The starting design was an 80-residue minibinder, modelled with its second helix and first strand lying against a DUF2993 domain-containing protein from Muribaculaceae. All structures and binding outcomes here were computed, and none was measured.

Target sequence: MKNFITSACLFAALALVSCNDNARLAIEVQGAWTGTPENFTDNSVVTATILETFDFVSDGTVIAKGSHGGSVVIAGMITASTQVVADAGLVEPLSLTATAKSTISGTWTVIDDDEIALSLNLQSLAVDVDPSTLVVEGNVLTGNDTPKIDSIRPSVAATIGASMKRALENRYASFRHLDDVKVKGPLLKFEIGKMDCVFTRQGEAQ

Starting design: GKVEEISAKLRYPLEDLENFSEEELEEHIDFAKNLARHYLRLRLIAKGEDDLDEYDFTAEPSEENGELVISGTFTRKKRQ

Here is the predicted structure of the unmutated complex.
């Protein structure tokens, strides 16, 4: 009689350990994690790289409902460049380079001991190109043309920004699941689709 | 001097665009039109023009020899 009760407590303890693995993952992923530079514009005439930071924040409301999750912000530092080659290369090329910042917000939920569901809000995506970072290079420009370029900086930056925002919309529409999630020391590893990702914890996030 | 008209053609091999959806292609055509505008504004600056608002811009997409071609033109407004 008493041994059957002891066996039932052991099975309940094993079930609690399994639930604790989801909670442990939720604790481990909290805070800010910085990736590595990645190309994200494979289907664009603008070449750009992004350095992403994920910031996972626990939400007490989600925890109270028996789920493990909260809010996430993905911030990006972007370097974008494009080259204009007109008239089948008969005209000297013109190079345009600028930097930008992006943010997108959403929610995250641990759904297995190594899996996180993301729900990113695409309408929250903001991309801001800094017009002061615009570098224009090309033989068509003579030595003192820099002040004249200032008159078009905002419109050039807006053109680059619109292209970056479209590319990031496509990227983040595919960010629905983090698979095979592992936290090992300062490293956060996971897969998004076929991509293997490695992020490093920001040092201030003790 | 006065520049009455300045044009450029931007060319993109269709092979580089083959994976584009219809919406992606239209977005890149609009981007390329704006890039042509900026290129020609810089060309006008390099030629010493100081009032870019005196020009009308037009751009048309076309296909030539396996390439997407964006033909952009600035034309000086008549009302000077």
């Amino acid at each position: 009689m008493k041994n059957f009760i002891t066996s039932a407590c052991l099975f309940a303890a094993l079930a609690l350990v399994s639930c604790n693995d989801n909670a442990r993952l939720a604790i481990e992923v909290q805070g800010a994690w910085t990736g590595t530079p990645e190309n994200f514009t494979d289907n664009s005439v603008v070449t750009a790289t992004i350095l992403e930071t994920f910031d996972f924040v626990s939400d007490g409301t989600v925890i109270a409902k028996g789920s493990h999750g909260g809010s996430v912000v993905i911030a990006g530092m972007i370097t974008a460049s494009t080259q204009v080659v007109a008239d089948a290369g008969l005209v000297e090329p013109l190079s345009l380079t600028a930097t930008a910042k992006s943010t997108i917000s959403g929610t995250w939920t641990v759904i297995d001991d190594d899996e996180i569901a993301l729900s990113l809000n695409l309408q929250s995506l903001a991309v801001d190109v800094d017009p002061s970072t615009l570098v224009v290079e090309g033989n068509v420009l003579t030595g003192n043309d820099t002040p004249k370029i200032d008159s078009i900086r905002p419109s050039v930056a807006a053109t680059i920004g619109a292209s970056m925002k479209r590319a990031l919309e496509n990227r983040y529409a595919s960010f629905r699941h983090l698979d095979d999630v592992k936290v090992k020391g300062p490293l956060l590893k996971f897969e998004i689709g076929k991509m293997d990702c490695v992020f490093t914890r920001q040092g201030e996030a003790q | 001097g006065k520049v009455e008209e300045i044009s450029a053609k931007l060319r993109y091999p269709l092979e580089d665009l083959e994976n584009f959806s219809e919406e992606e292609l239209e977005e890149h055509i609009d981007f390329a039109k704006n890039l042509a505008r900026h290129y020609l504004r810089l060309r006008l600056i390099a030629k010493g023009e100081d009032d870019l608002d005196e020009y009308d811009f037009t751009a048309e997409p076309s296909e030539e020899n396996g390439e997407l071609v964006i033909s952009g033109t600035f034309t000086r407004k008549k009302r000077q």

Along the binder's helix, Phe31, Leu35, Tyr39 and Leu42 met a largely nonpolar surface that included target Val45, Val84, Leu94 and Ile152. Binder His38 hydrogen-bonded to target Ser155 and Thr159, and in the strand, binder Lys9 paired backbone to backbone with target Asp87.

The first step was p.Leu35Phe: predicted binding deteriorated versus the starting design. Binder Leu35 had rested against target Thr82 and Val84, and the variant could not be placed reliably. A rigid ring may have been too bulky against that strand.

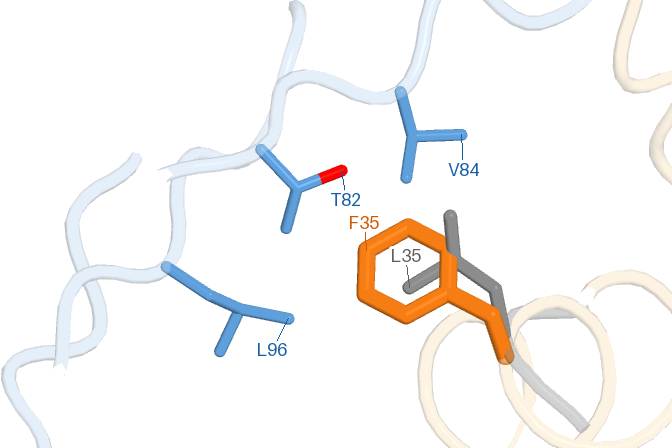
Binder p.Leu35Phe, with the old side chain gray, the new one orange, and target Thr82, Val84 and Leu96 blue. Dashes in these pictures mark polar contacts in a single prediction; the discussion ignores those that don't recur across predictions.

With p.Phe31Trp, modelled binding weakened. Binder Phe31 had bridged target loop residues Val45 and Val46 and helix residues Thr159 and Ser163. No dependable arrangement emerged for tryptophan, whose larger ring perhaps did not fit between them.

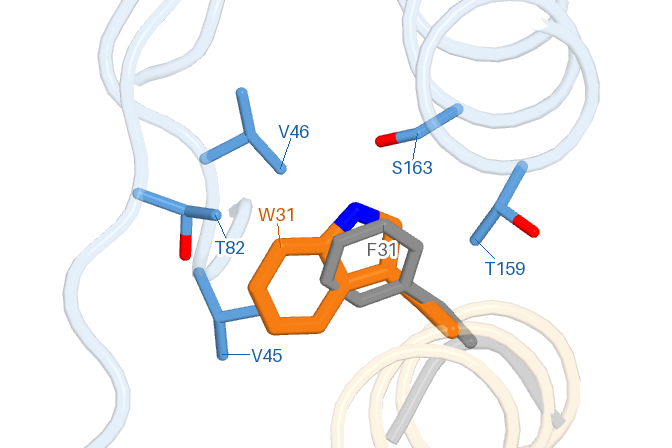
Binder p.Phe31Trp, overlaid on the earlier pose near target Val45, Val46, Thr159 and Ser163.

Applied to this binder, p.Leu42Pro was predicted to be highly detrimental. The leucine had touched target Leu94, Leu141 and Ile152, whereas the variant's position was uncertain. Proline lacks a backbone amide hydrogen and probably disturbed the helix as well as removing nonpolar bulk.

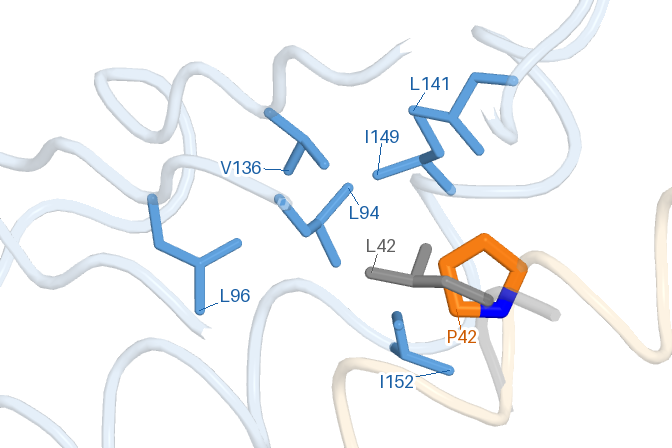
Binder p.Leu42Pro, overlaid on the earlier pose near target Leu94, Leu141 and Ile152.

The mutation p.Glu27Phe was likely a large improvement. Glutamate had leaned only on target Arg166, while phenylalanine also reached Ala162 and Ser163 of the same helix. Covering more of that surface apparently mattered more than offering the arginine an opposite charge. This variant became the best design so far.

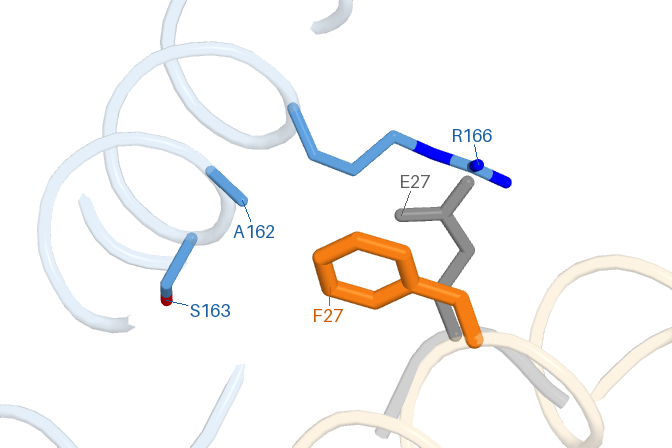
Binder p.Glu27Phe beside target Ala162, Ser163 and Arg166.

Next came p.Tyr39Leu: computed binding fell below that of the best design so far. Leucine kept the tyrosine's contacts with target Val84 and Leu94 but missed Val91. Binder Phe27 and Leu42 also lost some packing, suggesting a less snug fit along the helix.

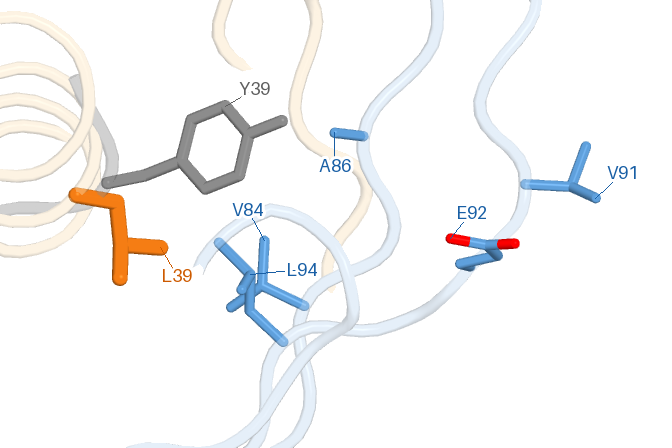
Binder p.Tyr39Leu beside target Val84, Val91 and Leu94.

With p.Leu35Ser, predicted binding weakened sharply. The complex could not be modelled with confidence, but a small polar serine would presumably leave target Thr82 and Val84 poorly covered. Both a larger and a smaller residue had now fared worse than leucine.

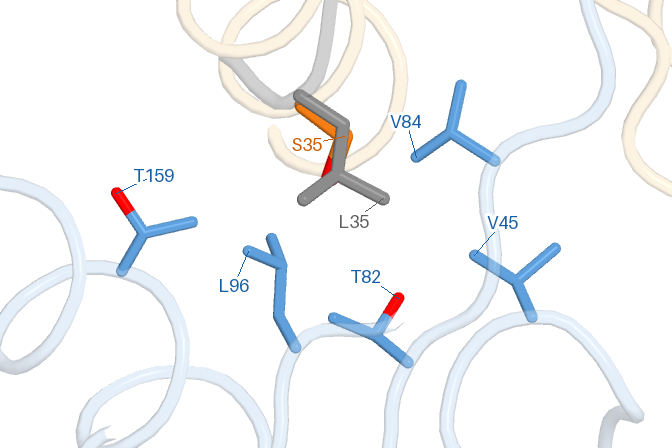
Binder p.Leu35Ser beside target Thr82, Val84 and Leu96.

The mutation p.Leu42Ile was predicted to be beneficial and was carried forward. Isoleucine retained target Leu94, Val136, Ile149 and Ile152 and regained Leu141, a contact lost with p.Glu27Phe. Binder Ile45 also reached target Ile149. Branching closer to the backbone seemed to suit this hydrophobic pocket.

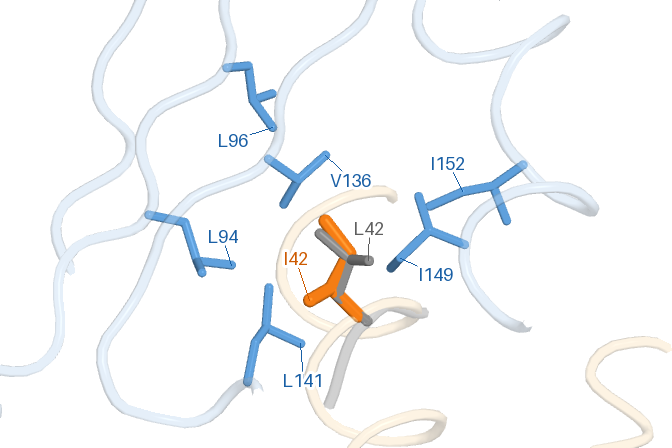
Binder p.Leu42Ile among target Leu94, Val136, Leu141, Ile149 and Ile152.

On that background, p.Arg41Gln was likely an improvement, and it was kept. Glutamine stayed against target Ile152 but gave up the arginine's hydrogen bond to target Ser155, while binder Tyr39 gained one to the backbone of target Glu92. This exchange did not clearly explain the gain.

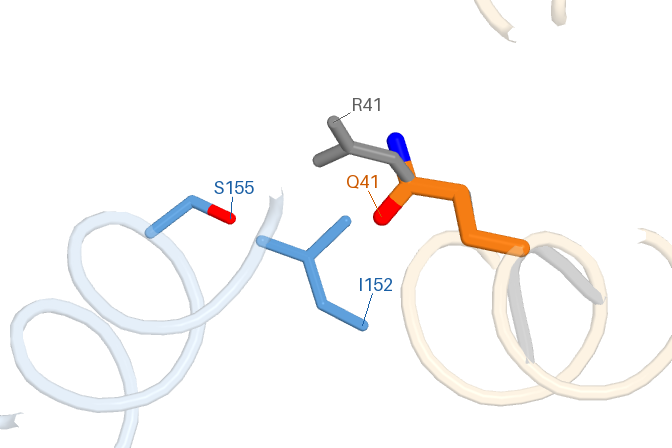
Binder p.Arg41Gln beside target Ile152 and Ser155.

The next step was p.Phe20Tyr: expected binding held steady versus the best design so far. Neither ring made lasting contact with the target from this binder loop. The hydrogen bond from binder Tyr39 to target Glu92 disappeared at no evident cost, and the mutation was not retained.

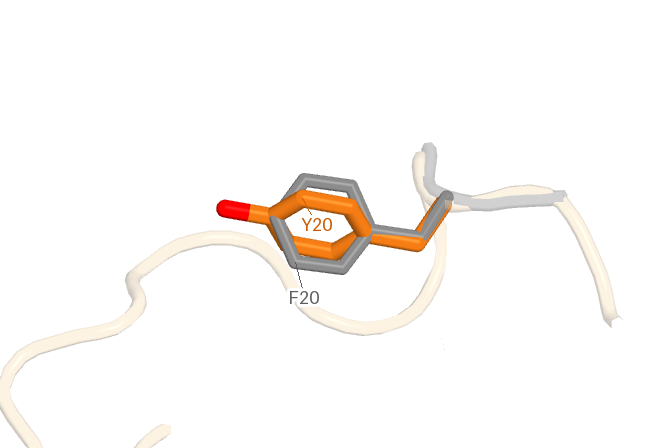
Binder p.Phe20Tyr, with no target residue near enough to draw.

With p.Pro13Ser, modelled binding stayed about level. Serine preserved this strand position's backbone hydrogen bond to target Ser44 but lost the proline's packing against target Val45. Links from binder Arg11 to target Val85 and binder Glu23 to target Arg166 also lapsed, with little apparent effect. Proline stayed.

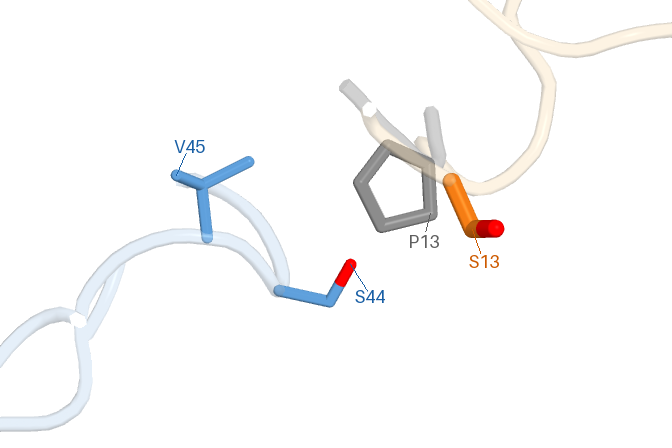
Binder p.Pro13Ser beside target Ser44 and Val45.

Applied to the same design, p.Ile42Tyr was predicted to be detrimental. Tyrosine touched target Leu94, Val136, Leu141 and Ile152, as isoleucine had, and added Val156, so lost contacts were not the explanation. Its size or its hydroxyl may have sat poorly among these aliphatic side chains.

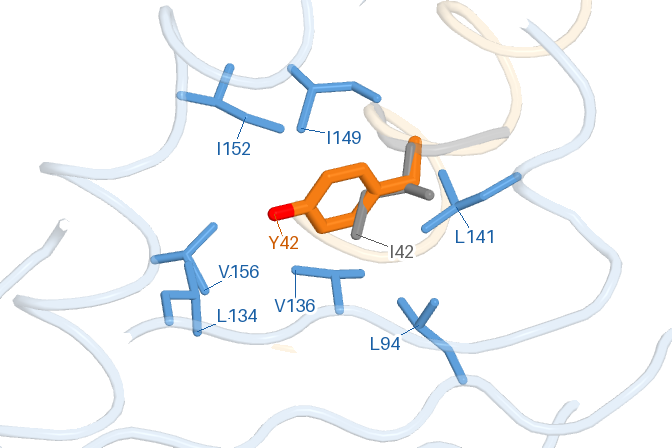
Binder p.Ile42Tyr among target Leu94, Val136, Leu141, Ile152 and Val156.

The mutation p.Tyr39Met was likely a wash, and tyrosine remained. Methionine covered target Val84, Ala86 and Leu94 while giving up both packing and hydrogen bonding with Glu92. Given leucine's earlier setback, reach seemed more important here than a ring or a hydroxyl.

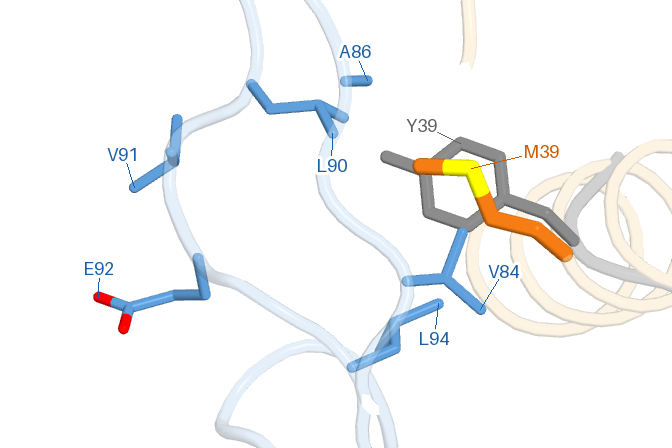
Binder p.Tyr39Met beside target Val84, Ala86, Glu92 and Leu94.

Then came p.His38Arg: computed binding deteriorated greatly versus the best design so far. Arginine still touched target Ser155 and Val156 and hydrogen-bonded to Thr159, but it lost the histidine's bond to the Ser155 backbone and its packing against Thr159. Binder Asn34 also left that threonine, and binder Glu23 lost its salt bridge to target Arg166. The compact ring probably combined packing and hydrogen bonding in a way that a long, flexible chain could not.

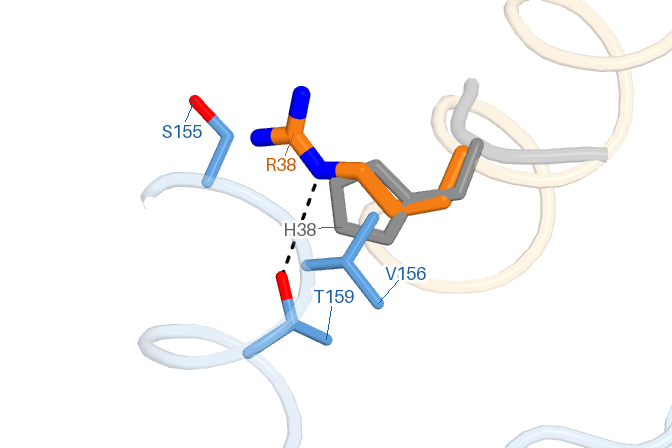
Binder p.His38Arg beside target Ser155, Val156 and Thr159.

With p.Glu24Ala and p.His28Phe together, predicted binding improved, and both were carried forward. Binder position 24 only grazed target Arg166 before and after. At position 28, histidine had just brushed target Asn43, whereas phenylalanine settled against target Val45, and binder Phe27 regained target Ser163. Added nonpolar packing was a plausible cause, although neither mutation was tested alone.

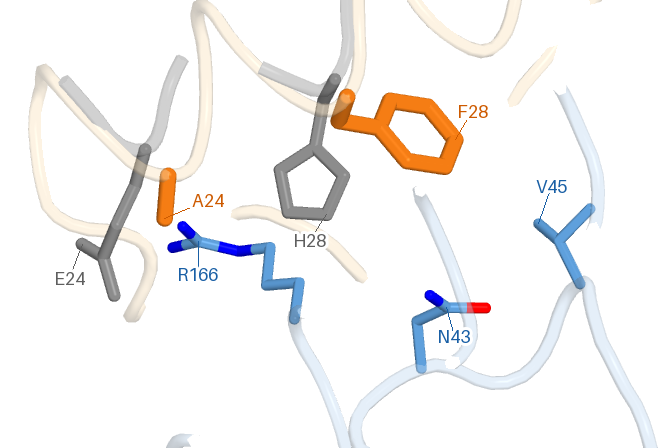
Binder p.Glu24Ala and p.His28Phe near target Asn43, Val45 and Arg166.

Applied jointly, p.Phe31Thr and p.Ile45Lys were predicted to be highly detrimental. Binder Phe31 had covered target Val46, Thr159 and Ser163, and binder Ile45 had met target Lys148 and Ile149. The variant had no trustworthy placement. Losing the ring, putting a positive charge near a target lysine, or both could have been responsible.

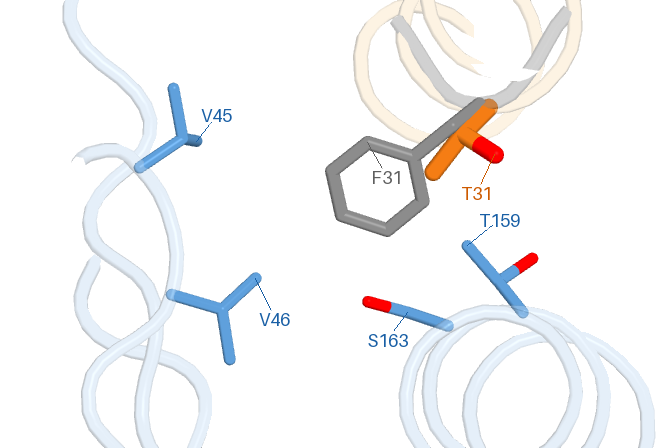
Binder p.Phe31Thr, overlaid on the earlier pose near target Val45, Val46, Thr159 and Ser163.

The mutation p.Phe31His was likely a major setback. The phenylalanine's contacts with target Val46, Thr159 and Ser163 gave way to an uncertain binding arrangement. A ring alone appeared insufficient, perhaps because histidine is smaller and more polar.

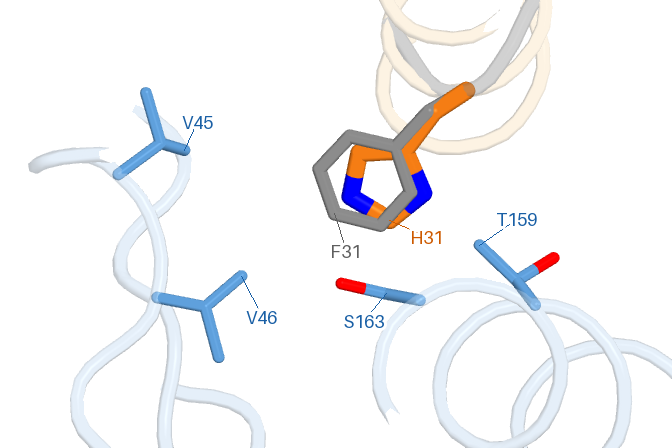
Binder p.Phe31His, overlaid on the earlier pose near target Val45, Val46, Thr159 and Ser163.

Another step tried p.Phe27Arg: expected binding dropped relative to the best design so far. Arginine stayed against target Arg166 and formed a salt bridge with Glu169, but left Ala162 and Ser163 on the same helix. Binder Glu23 also lost its bridge to target Arg166. The new charge pair apparently did not repay these losses.

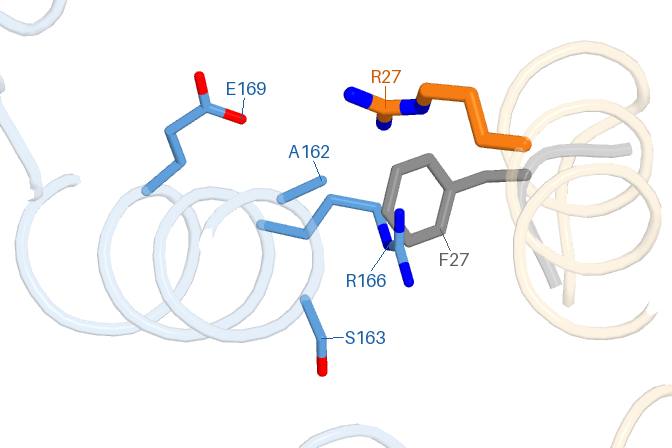
Binder p.Phe27Arg beside target Ala162, Ser163, Arg166 and Glu169.

With p.Leu17Phe, predicted binding held steady. Neither side chain consistently reached the target from the binder's first helix, which probably explained the indifference. Leucine was retained.

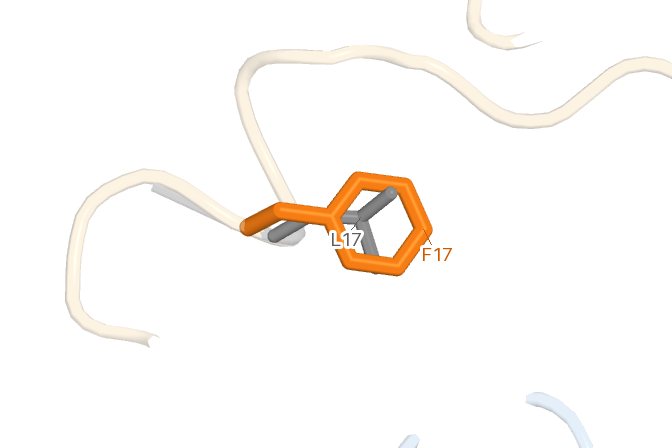
Binder p.Leu17Phe, with no target residue near enough to draw.

The best design overall combined p.Glu24Ala, p.Glu27Phe, p.His28Phe, p.Arg41Gln and p.Leu42Ile. Its interface was modelled with confidence, and its predicted binding was far better than that of the start.

Final design: GKVEEISAKLRYPLEDLENFSEEALEFFIDFAKNLARHYLQIRLIAKGEDDLDEYDFTAEPSEENGELVISGTFTRKKRQ

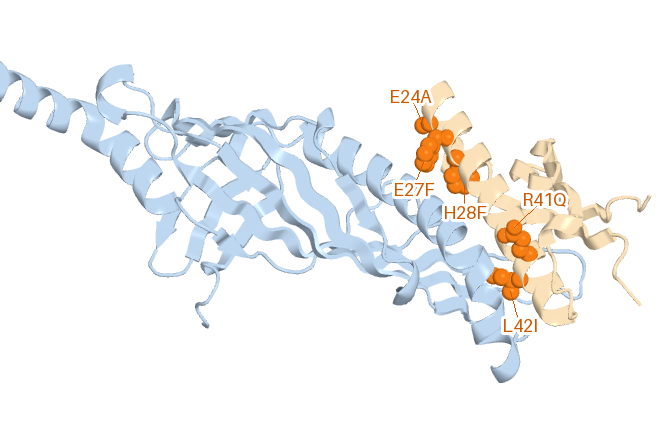
The final complex, with the target pale blue, the binder pale orange and the side chains that differ from the start as orange spheres.

For this target, the predictions favored a binder helix with a closely fitted nonpolar face, beside a strand bonded to the backbone of target Asp87. They preferred phenylalanine at binder position 27, over target Ala162, Ser163 and Arg166, and at 31, between target Val46 and Thr159. Binder Phe28, against target Val45, was favored in company with Ala24 on the same helix. Farther along the binder, the preferences were leucine at 35 against target Val84, histidine at 38 bonded to target Ser155 and Thr159, tyrosine or methionine at 39, glutamine over arginine at 41, and isoleucine at 42 in the pocket around target Leu141.

The predictions argued against oversized rings at binder positions 31, 35 and 42, smaller polar residues at 31 and 35, charged residues at 27, arginine at 38, leucine at 39 and proline at 42. An extra contact or salt bridge did not ensure better predicted binding, and the changes tried away from the interface made little difference.